An exposed β-strand beside a helix poses a double problem: a partner must satisfy backbone hydrogen bonds while fitting a neighboring surface of mixed aromatic and polar side chains. The target here, a HicB-like antitoxin domain-containing protein from unclassified Armatimonadota, presents such a site to an 85-residue minibinder.

Target sequence: MIRRYKVEVTTNNTGWVSVRVPAVPGVHAEAHTREQALQFAATSVSSHLKSTAASGGQVPDSDVDAIVVDV

Starting binder: SREEVERLAEAIRDVLRRLIRRREGRDDLGFAIIEVPGGLIPVILQIVDGEAIEILVLRISESEPISEEFIKRLEKEANKVLDSV

Here is the predicted structure of the unmutated complex.
């Protein structure tokens, strides 16, 4: 099952990148580059939401401008 | 409360950010934190052969006090993994 989530990306003054995923509560990833921060966010969200779905929990509906994850 | 969970998440982020950034030249490392019912899931990740893998996954209760003991335990667990990669 594919879900799409909007992300918020910011770059701090050291060049490191923060990614937040508003639809997935409290998700905040950080990495050296934009690409890595997006990868880390996607991997951790996918892993978490797969666990949520497997235990019968609610997986958030997709957003419009989003990262694509398998849940 | 919501405010207390956010303070806990920020404390965890500050620790992981500091420990990872201390490892200069390690541009393959990062972290994520995910909120779950009853707690937080901090994750340390590494890029290996172009793929992101989770090298440490923790679960912290939302009622965890932000104490010196908690911070030291978190640092110990995180450093153990970060020193091994």
């Amino acid at each position: 099952m594919i879900r799409r989530y909007k992300v918020e990306v910011t770059t701090n003054n050291t060049g490191w990148v923060s990614v937040r995923v508003p639809a997935v509560p409290g998700v905040h990833a950080e990495a050296h580059t934009r690409e890595q921060a997006l990868q880390f966010a996607a991997t951790s969200v996918s892993s978490h939401l797969k666990s949520t779905a497997a235990s019968g929990g609610q997986v958030p509906d997709s957003d419009v401008d989003a990262i694509v994850v398998d849940v | 409360s919501r405010e207390e969970v956010e303070r806990l998440a920020e404390a965890i982020r500050d620790v992981l950010r500091r420990l990872i950034r201390r490892r200069e030249g390690r541009d393959d490392l990062g972290f994520a934190i995910i909120e779950v019912p009853g707690g937080l899931i901090p994750v340390i990740l590494q890029i290996v052969d172009g793929e992101a893998i989770e090298i440490l996954v923790l679960r912290i209760s939302e009622s965890e006090p932000i104490s010196e003991e908690f911070i030291k335990r978190l640092e110990k667990e995180a450093n153990k993994v970060l020193d091994s990669v």

All structures and binding effects described here come from computational prediction, not laboratory measurement. Each variant is built from and compared with the working design, the best binder so far. Replacements always belong to the binder, and target residues are identified as such.

## Variant 1

The predicted interaction of the I20->T, G30->S variant loses much strength against the starting design. I20, in the first helix, rests against target W16, while G30 grazes target E30 and F40. No reliable binding arrangement emerges, so lost hydrophobic cover for the tryptophan is only a possible cause.

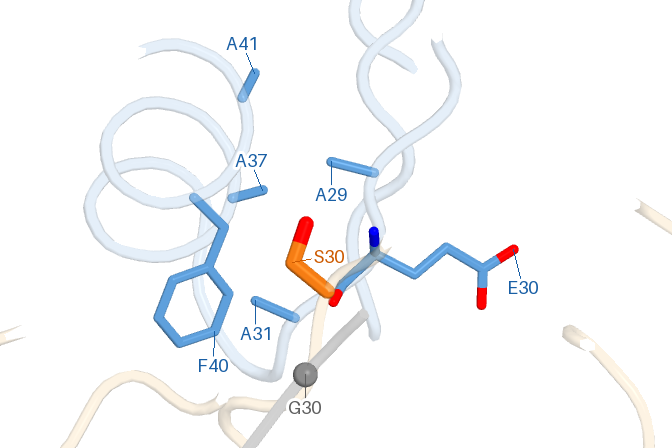
G30->S is overlaid on the earlier pose near target E30, A31 and F40, with the old residue gray, the new orange and the target blue. In every panel, a dashed line is a polar contact in that particular model; the text counts only contacts that most of the models share.

## Variant 2

Put simply, R17->H, G30->M and L45->R leave predicted binding about as tight as before. H17 trades a salt bridge to target E30 for packing against target W16, and binder R13 takes over the bridge. M30 reaches target A31, Q36 and F40, while R45 hydrogen-bonds to target Q39 and T43. Other contacts with target Q36 disappear, so gains and losses may cancel. The working design stands.

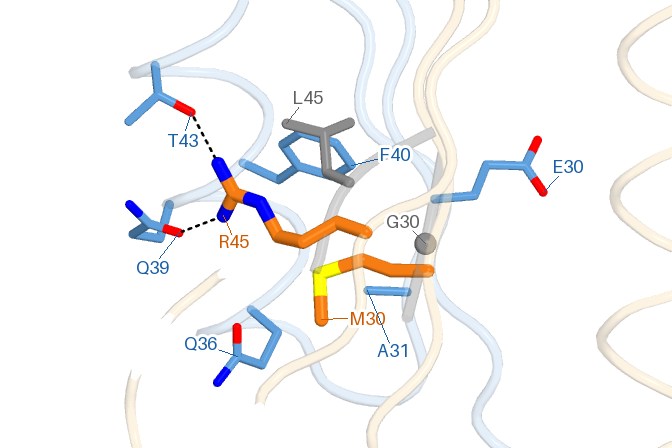
L45->R and G30->M appear with target Q36, Q39, F40 and T43.

## Variant 3

For R17->H, R21->P and D27->E, the computed verdict on binding is strongly unfavorable. The original residues contact target E30, W16 and Q36, respectively, but the variant cannot be placed with confidence. Proline lacks a backbone amide hydrogen and may disturb the first helix.

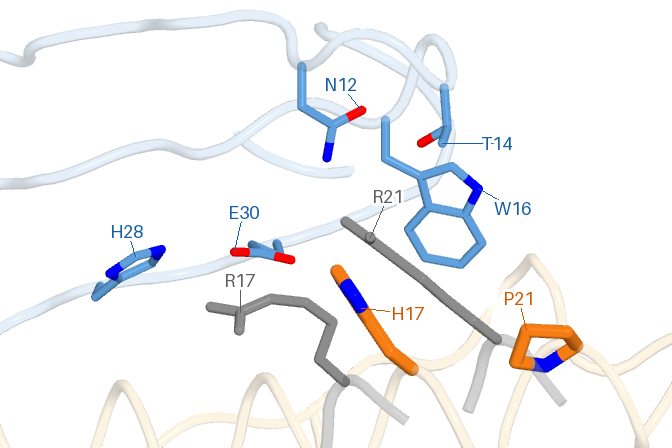
R17->H and R21->P are overlaid on the earlier pose near target W16 and E30.

## Variant 4

The predicted interaction of the E35->Q, I47->T variant gains strength over the working design. T47 exchanges packing against target Q36 and F40 for a hydrogen bond to that glutamine, whose amide may suit a hydroxyl partner. Q35 removes a charge and only brushes target P25 and G26. Both replacements carry forward.

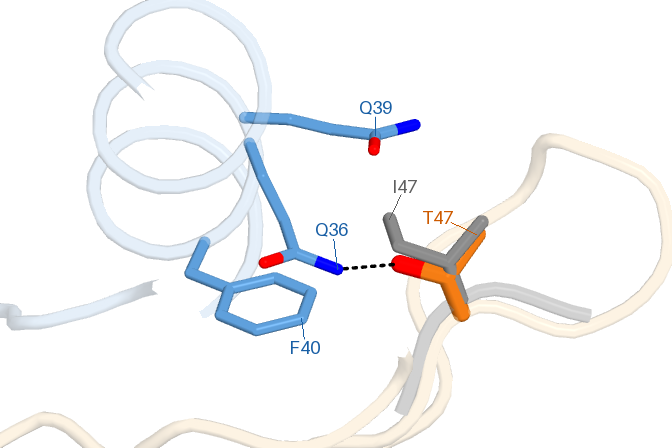
I47->T appears with target Q36, Q39 and F40.

## Variant 5

Put simply, R21->S and I34->N are expected to make the binder hold more tightly. R21 hydrogen-bonds to target T14 and leans on target W16; the shorter S21 hydrogen-bonds to the tryptophan itself. N34 largely gives up packing against target V27, S44 and H48, so its contacts offer no explanation for the gain. Both join the working design.

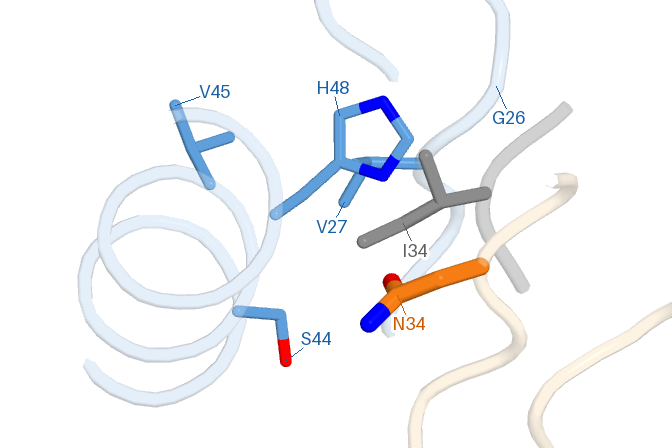
I34->N appears with target V27, S44 and H48.

## Variant 6

For A32->V with A52->Y, the predicted effect on binding is strongly unfavorable. V32 reaches beyond target A29 to target F40 and S44, while Y52 loses contact with target T43. Hydrogen bonds from binder T47 and G50 to target Q39 vanish, suggesting that added bulk shifts the binder's sheet against the target helix.

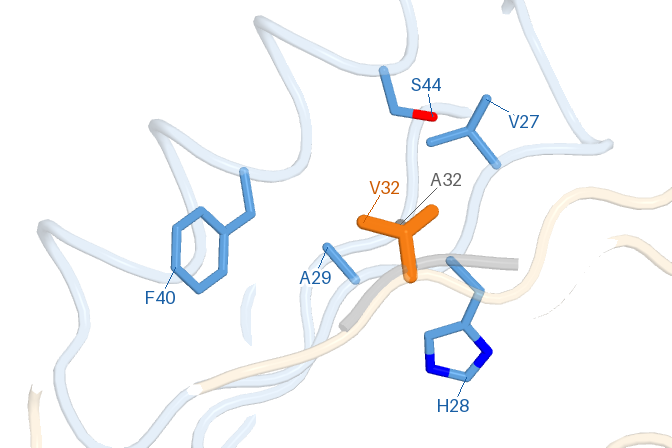
A32->V appears with target A29, F40 and S44.

## Variant 7

The modelled interaction of the D28->M, A32->L variant is far weaker than that of the working design. Loop residue D28 skims target Q36 and F40, and A32 sits against target A29. The variant has no dependable pose; leucine may be too large where the strands pair.

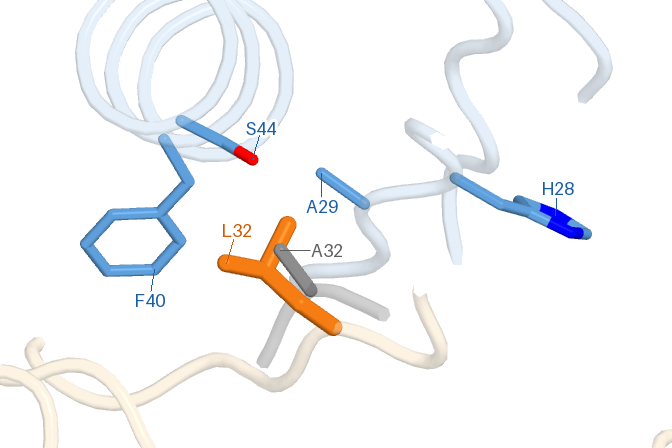
A32->L appears with target A29, F40 and S44.

## Variant 8

In short, I33->V, N34->I and Q35->E loosen the predicted grip. Backbone bonds to target H28 and G26 persist, and I34 regains its packing against target V27, S44 and H48. Binder T47, however, loses a hydrogen bond to target Q39. More packing evidently need not mean a better design.

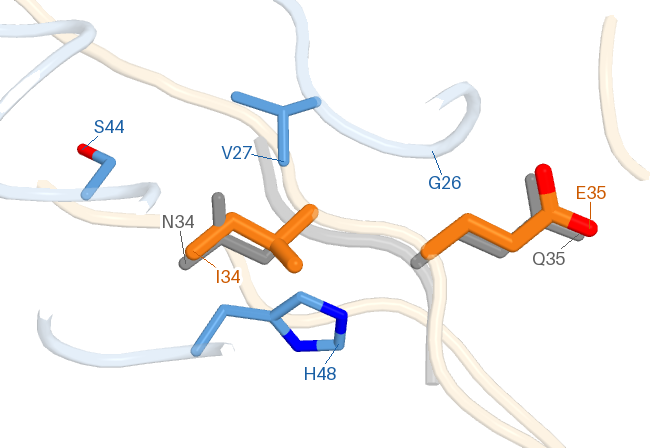
N34->I and Q35->E appear with target G26, V27, S44 and H48.

## Variant 9

For F31->Y with L45->I, the computed verdict is strongly unfavorable. Y31 adds a hydrogen bond to target E30 but no longer lies against target W16. The β-branched I45 keeps target F40 and loses target T43. The new bond may not repay the packing lost at both positions.

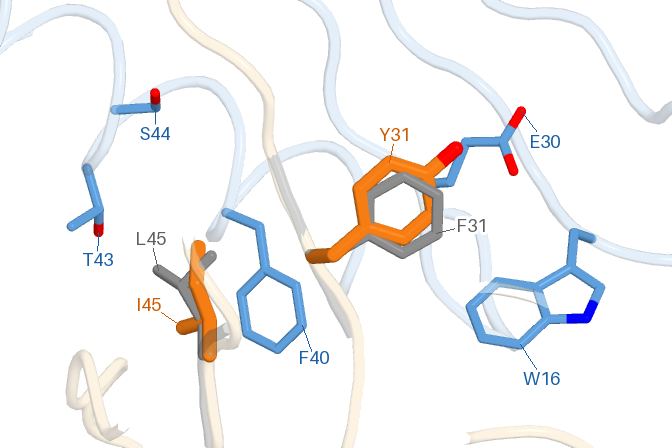
F31->Y and L45->I appear with target W16, E30, F40 and T43.

## Variant 10

The predicted interaction of the R26->S, F31->W variant loses considerable strength. Position 26 stays at the fringe of target H32. W31 keeps phenylalanine's contacts and adds target H28, while binder T47 loses its hydrogen bond to target Q36. These small changes do not explain so large a decline.

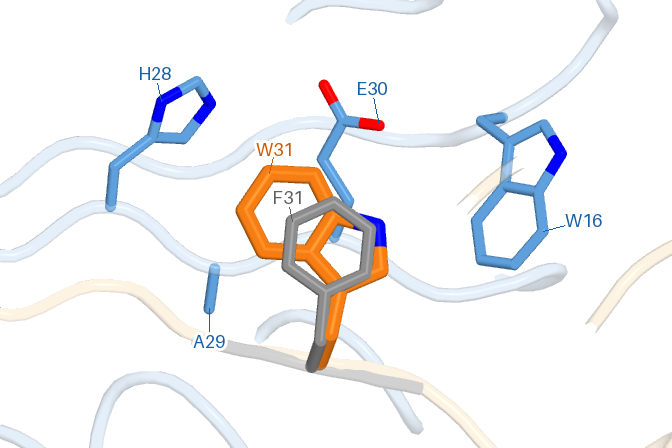
F31->W appears with target W16, H28 and E30.

## Variant 11

Put simply, S21->T and D28->F are expected to make the binder stick far less tightly. S21 normally hydrogen-bonds to target W16, and D28 lies near target Q36 and F40. Threonine's extra methyl or the aromatic loop residue may fit poorly, but no trustworthy pose is available to decide.

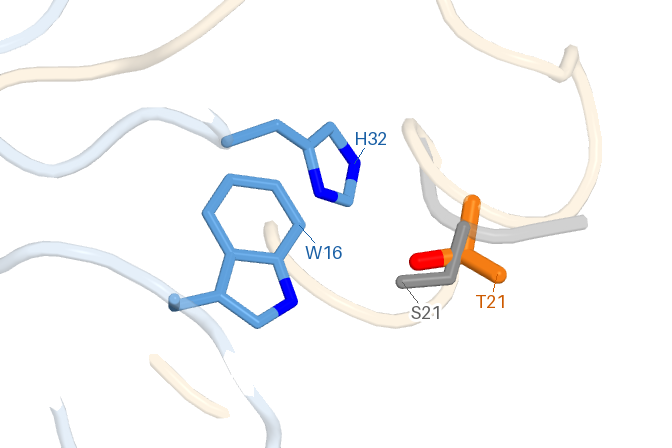
S21->T appears with target W16 and H32.

## Variant 12

For F31->W, Q46->I and A52->Q, the predicted effect is strongly unfavorable. W31 and Q52 add hydrogen bonds to target E30 and Q39, respectively, while position 46 remains marginal. Binder T47 and G50 lose their bonds to target Q39, as in variant 6, hinting that larger residues at 52 disturb this corner.

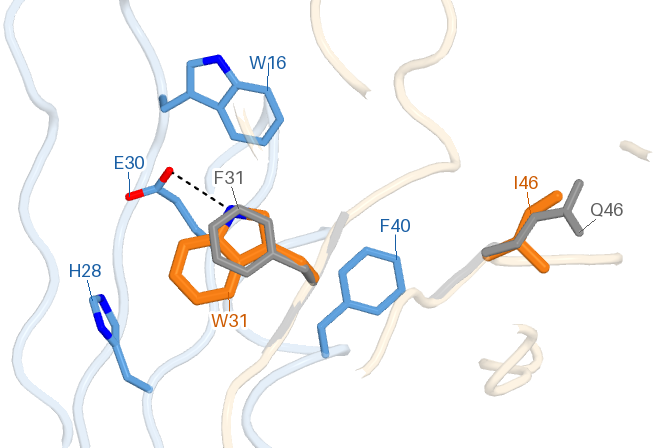
F31->W and Q46->I appear with target W16, H28, E30 and F40.

## Variant 13

The modelled interaction of the N34->I, Q35->E, A78->R variant falls far below that of the working design. N34 and Q35 lie by target G26, whereas A78, in the second helix, has no steady target contact. The variant finds no convincing pose. Since variant 8 retains one with the first two replacements, arginine may add an indirect penalty.

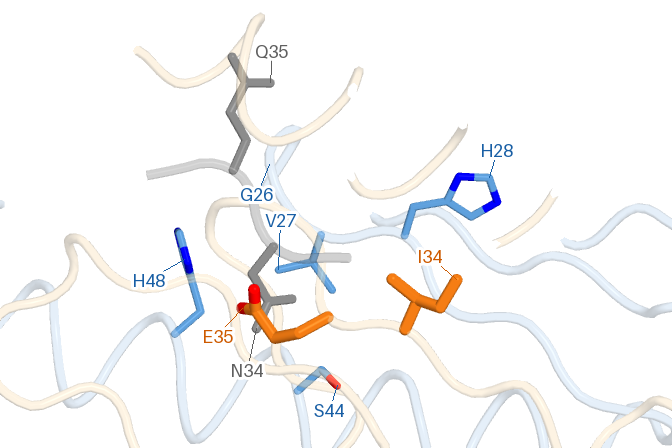
N34->I and Q35->E are overlaid on the earlier pose near target G26, V27 and H48.

## Variant 14

In short, R22->E, N34->I and P42->A weaken predicted binding. Positions 22 and 42 make no lasting target contact before or after. I34 again meets target V27, S44 and H48, and binder T47 again loses target Q39. The recurrence suggests that isoleucine here alters how the sheet sits.

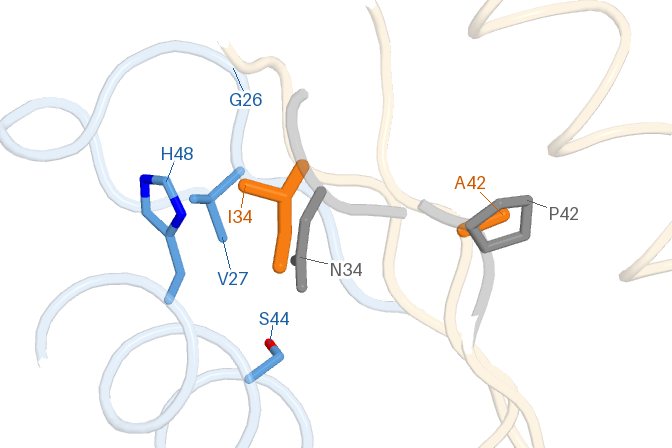
N34->I and P42->A appear with target V27, S44 and H48.

## Variant 15

For F31->R with L45->G, the computed verdict is strongly unfavorable. F31 covers target W16 and E30, and L45 covers target F40 and T43. Removing both hydrophobic side chains plausibly explains why no reliable complex is predicted.

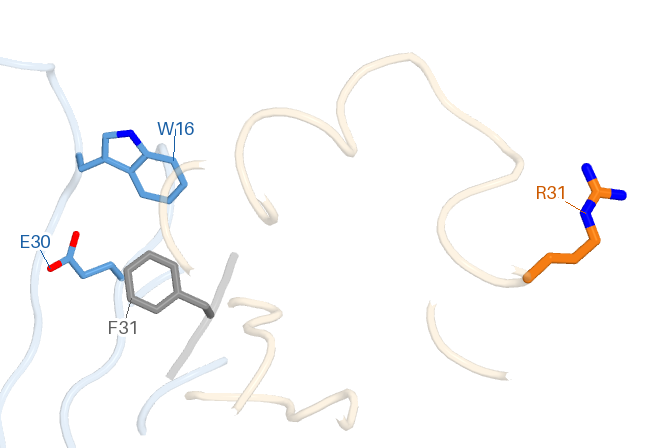
F31->R is overlaid on the earlier pose near target W16 and E30.

## Variant 16

The predicted interaction of the D28->Y, L45->R variant loses much strength. Y28 hardly reaches target F40. R45 keeps leucine's partners and hydrogen-bonds to target S44 and the target F40 backbone, but binder A52 loses target T43 and binder E54 loses target S47. Arginine is tolerated in variant 2, so context or the loop replacement may be responsible.

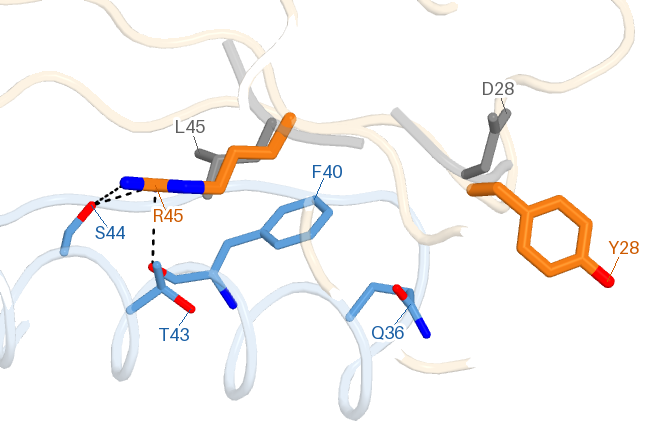
L45->R and D28->Y appear with target F40, T43 and S44.

## Variant 17

Put simply, L29->N and L45->W are expected to loosen binding greatly. Position 29 stays peripheral, and W45 still lies against target F40 and T43. Binder T47, A52 and E54 lose contacts with target Q39, T43 and S47, respectively, perhaps because the broad indole pushes the helix away.

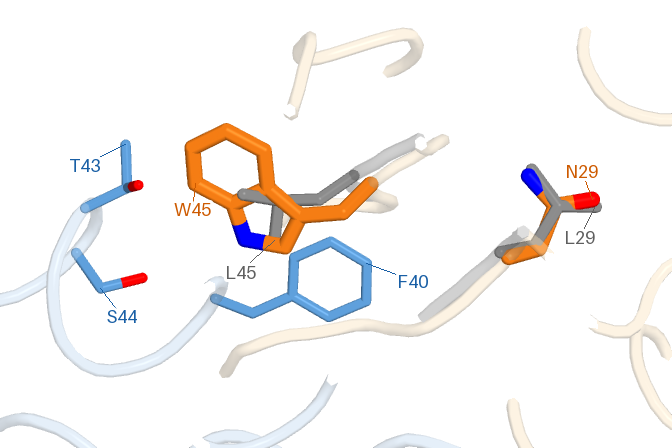
L45->W and L29->N appear with target F40, T43 and S44.

## Variant 18

For L45->Y, T47->P and P65->E, the predicted effect on binding is favorable. Y45 preserves packing against target F40 and T43 and adds a hydrogen bond to the target S44 backbone, a combination that may suit this partly polar helix. P47 trades hydrogen bonds to target Q36 and Q39 for packing against the former, while E65 has no steady contact. Binder D27 shifts its backbone bond from target Q36 to target H32, and binder E54 loses target S47. All three replacements carry forward, their separate shares unresolved.

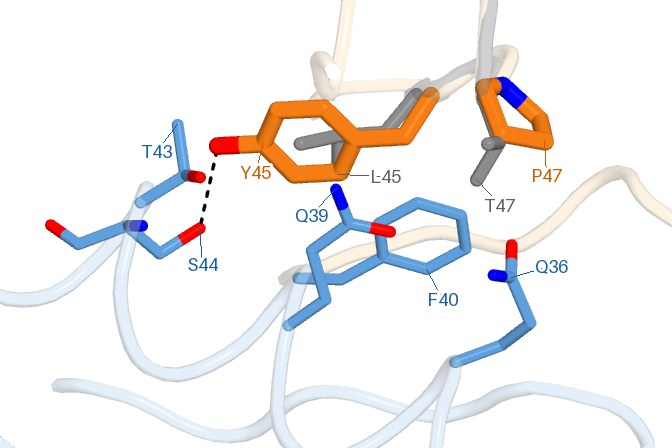
L45->Y and T47->P appear with target Q36, F40, T43 and S44.

## Variant 19

The modelled interaction of the F31->R, N34->Y variant is far weaker than that of the working design. Arginine removes the ring beside target W16, and tyrosine adds bulk near target V27 and H48. Either could contribute, but the variant's placement is too uncertain to tell.

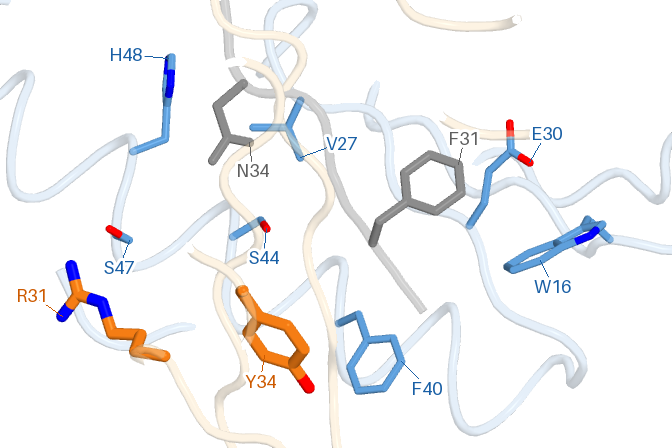
F31->R and N34->Y are overlaid on the earlier pose near target W16, V27, E30 and H48.

## What the target asks of a binder

Variant 18 is the best design overall, with a confidently modelled interface and far better predicted binding than the start. Its net replacements are R21->S, I34->N, E35->Q, L45->Y, I47->P and P65->E.

Final binder: SREEVERLAEAIRDVLRRLISRREGRDDLGFAINQVPGGLIPVIYQPVDGEAIEILVLRISESEEISEEFIKRLEKEANKVLDSV

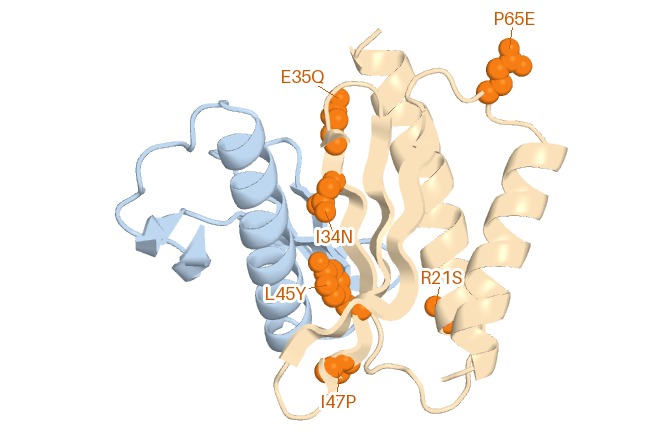
The final complex shows the target in pale blue and the binder in pale orange, with side chains that differ from the start as orange spheres.

The predictions favor a binder strand whose positions 31, 33 and 35 pair with the backbone of target E30, H28 and G26. Along it, they prefer phenylalanine at 31, a small alanine at 32 and neutral amides at 34 and 35. Binder R17, I20, S21 and F31 surround target W16 with packing and a hydrogen bond, while binder R17 and E6 form salt bridges to target E30 and R20.

Against the target helix, the favored arrangement has tyrosine at 45 covering target F40 and T43 and offering a hydroxyl, a compact residue at 47 beside target Q36, and alanine at 52, close to the backbone bond from binder G50 to target Q39.

The predictions discourage enlarging 32 or 52, replacing F31, putting isoleucine or tyrosine at 34, and placing bulky hydrophobic residues at 28. Proline or threonine at 21 and glycine, isoleucine or tryptophan at 45 also accompany large losses. Because every variant combines replacements, these preferences are inferred from patterns. Together they favor side chains that preserve the fit of the whole sheet over those that merely add local contacts.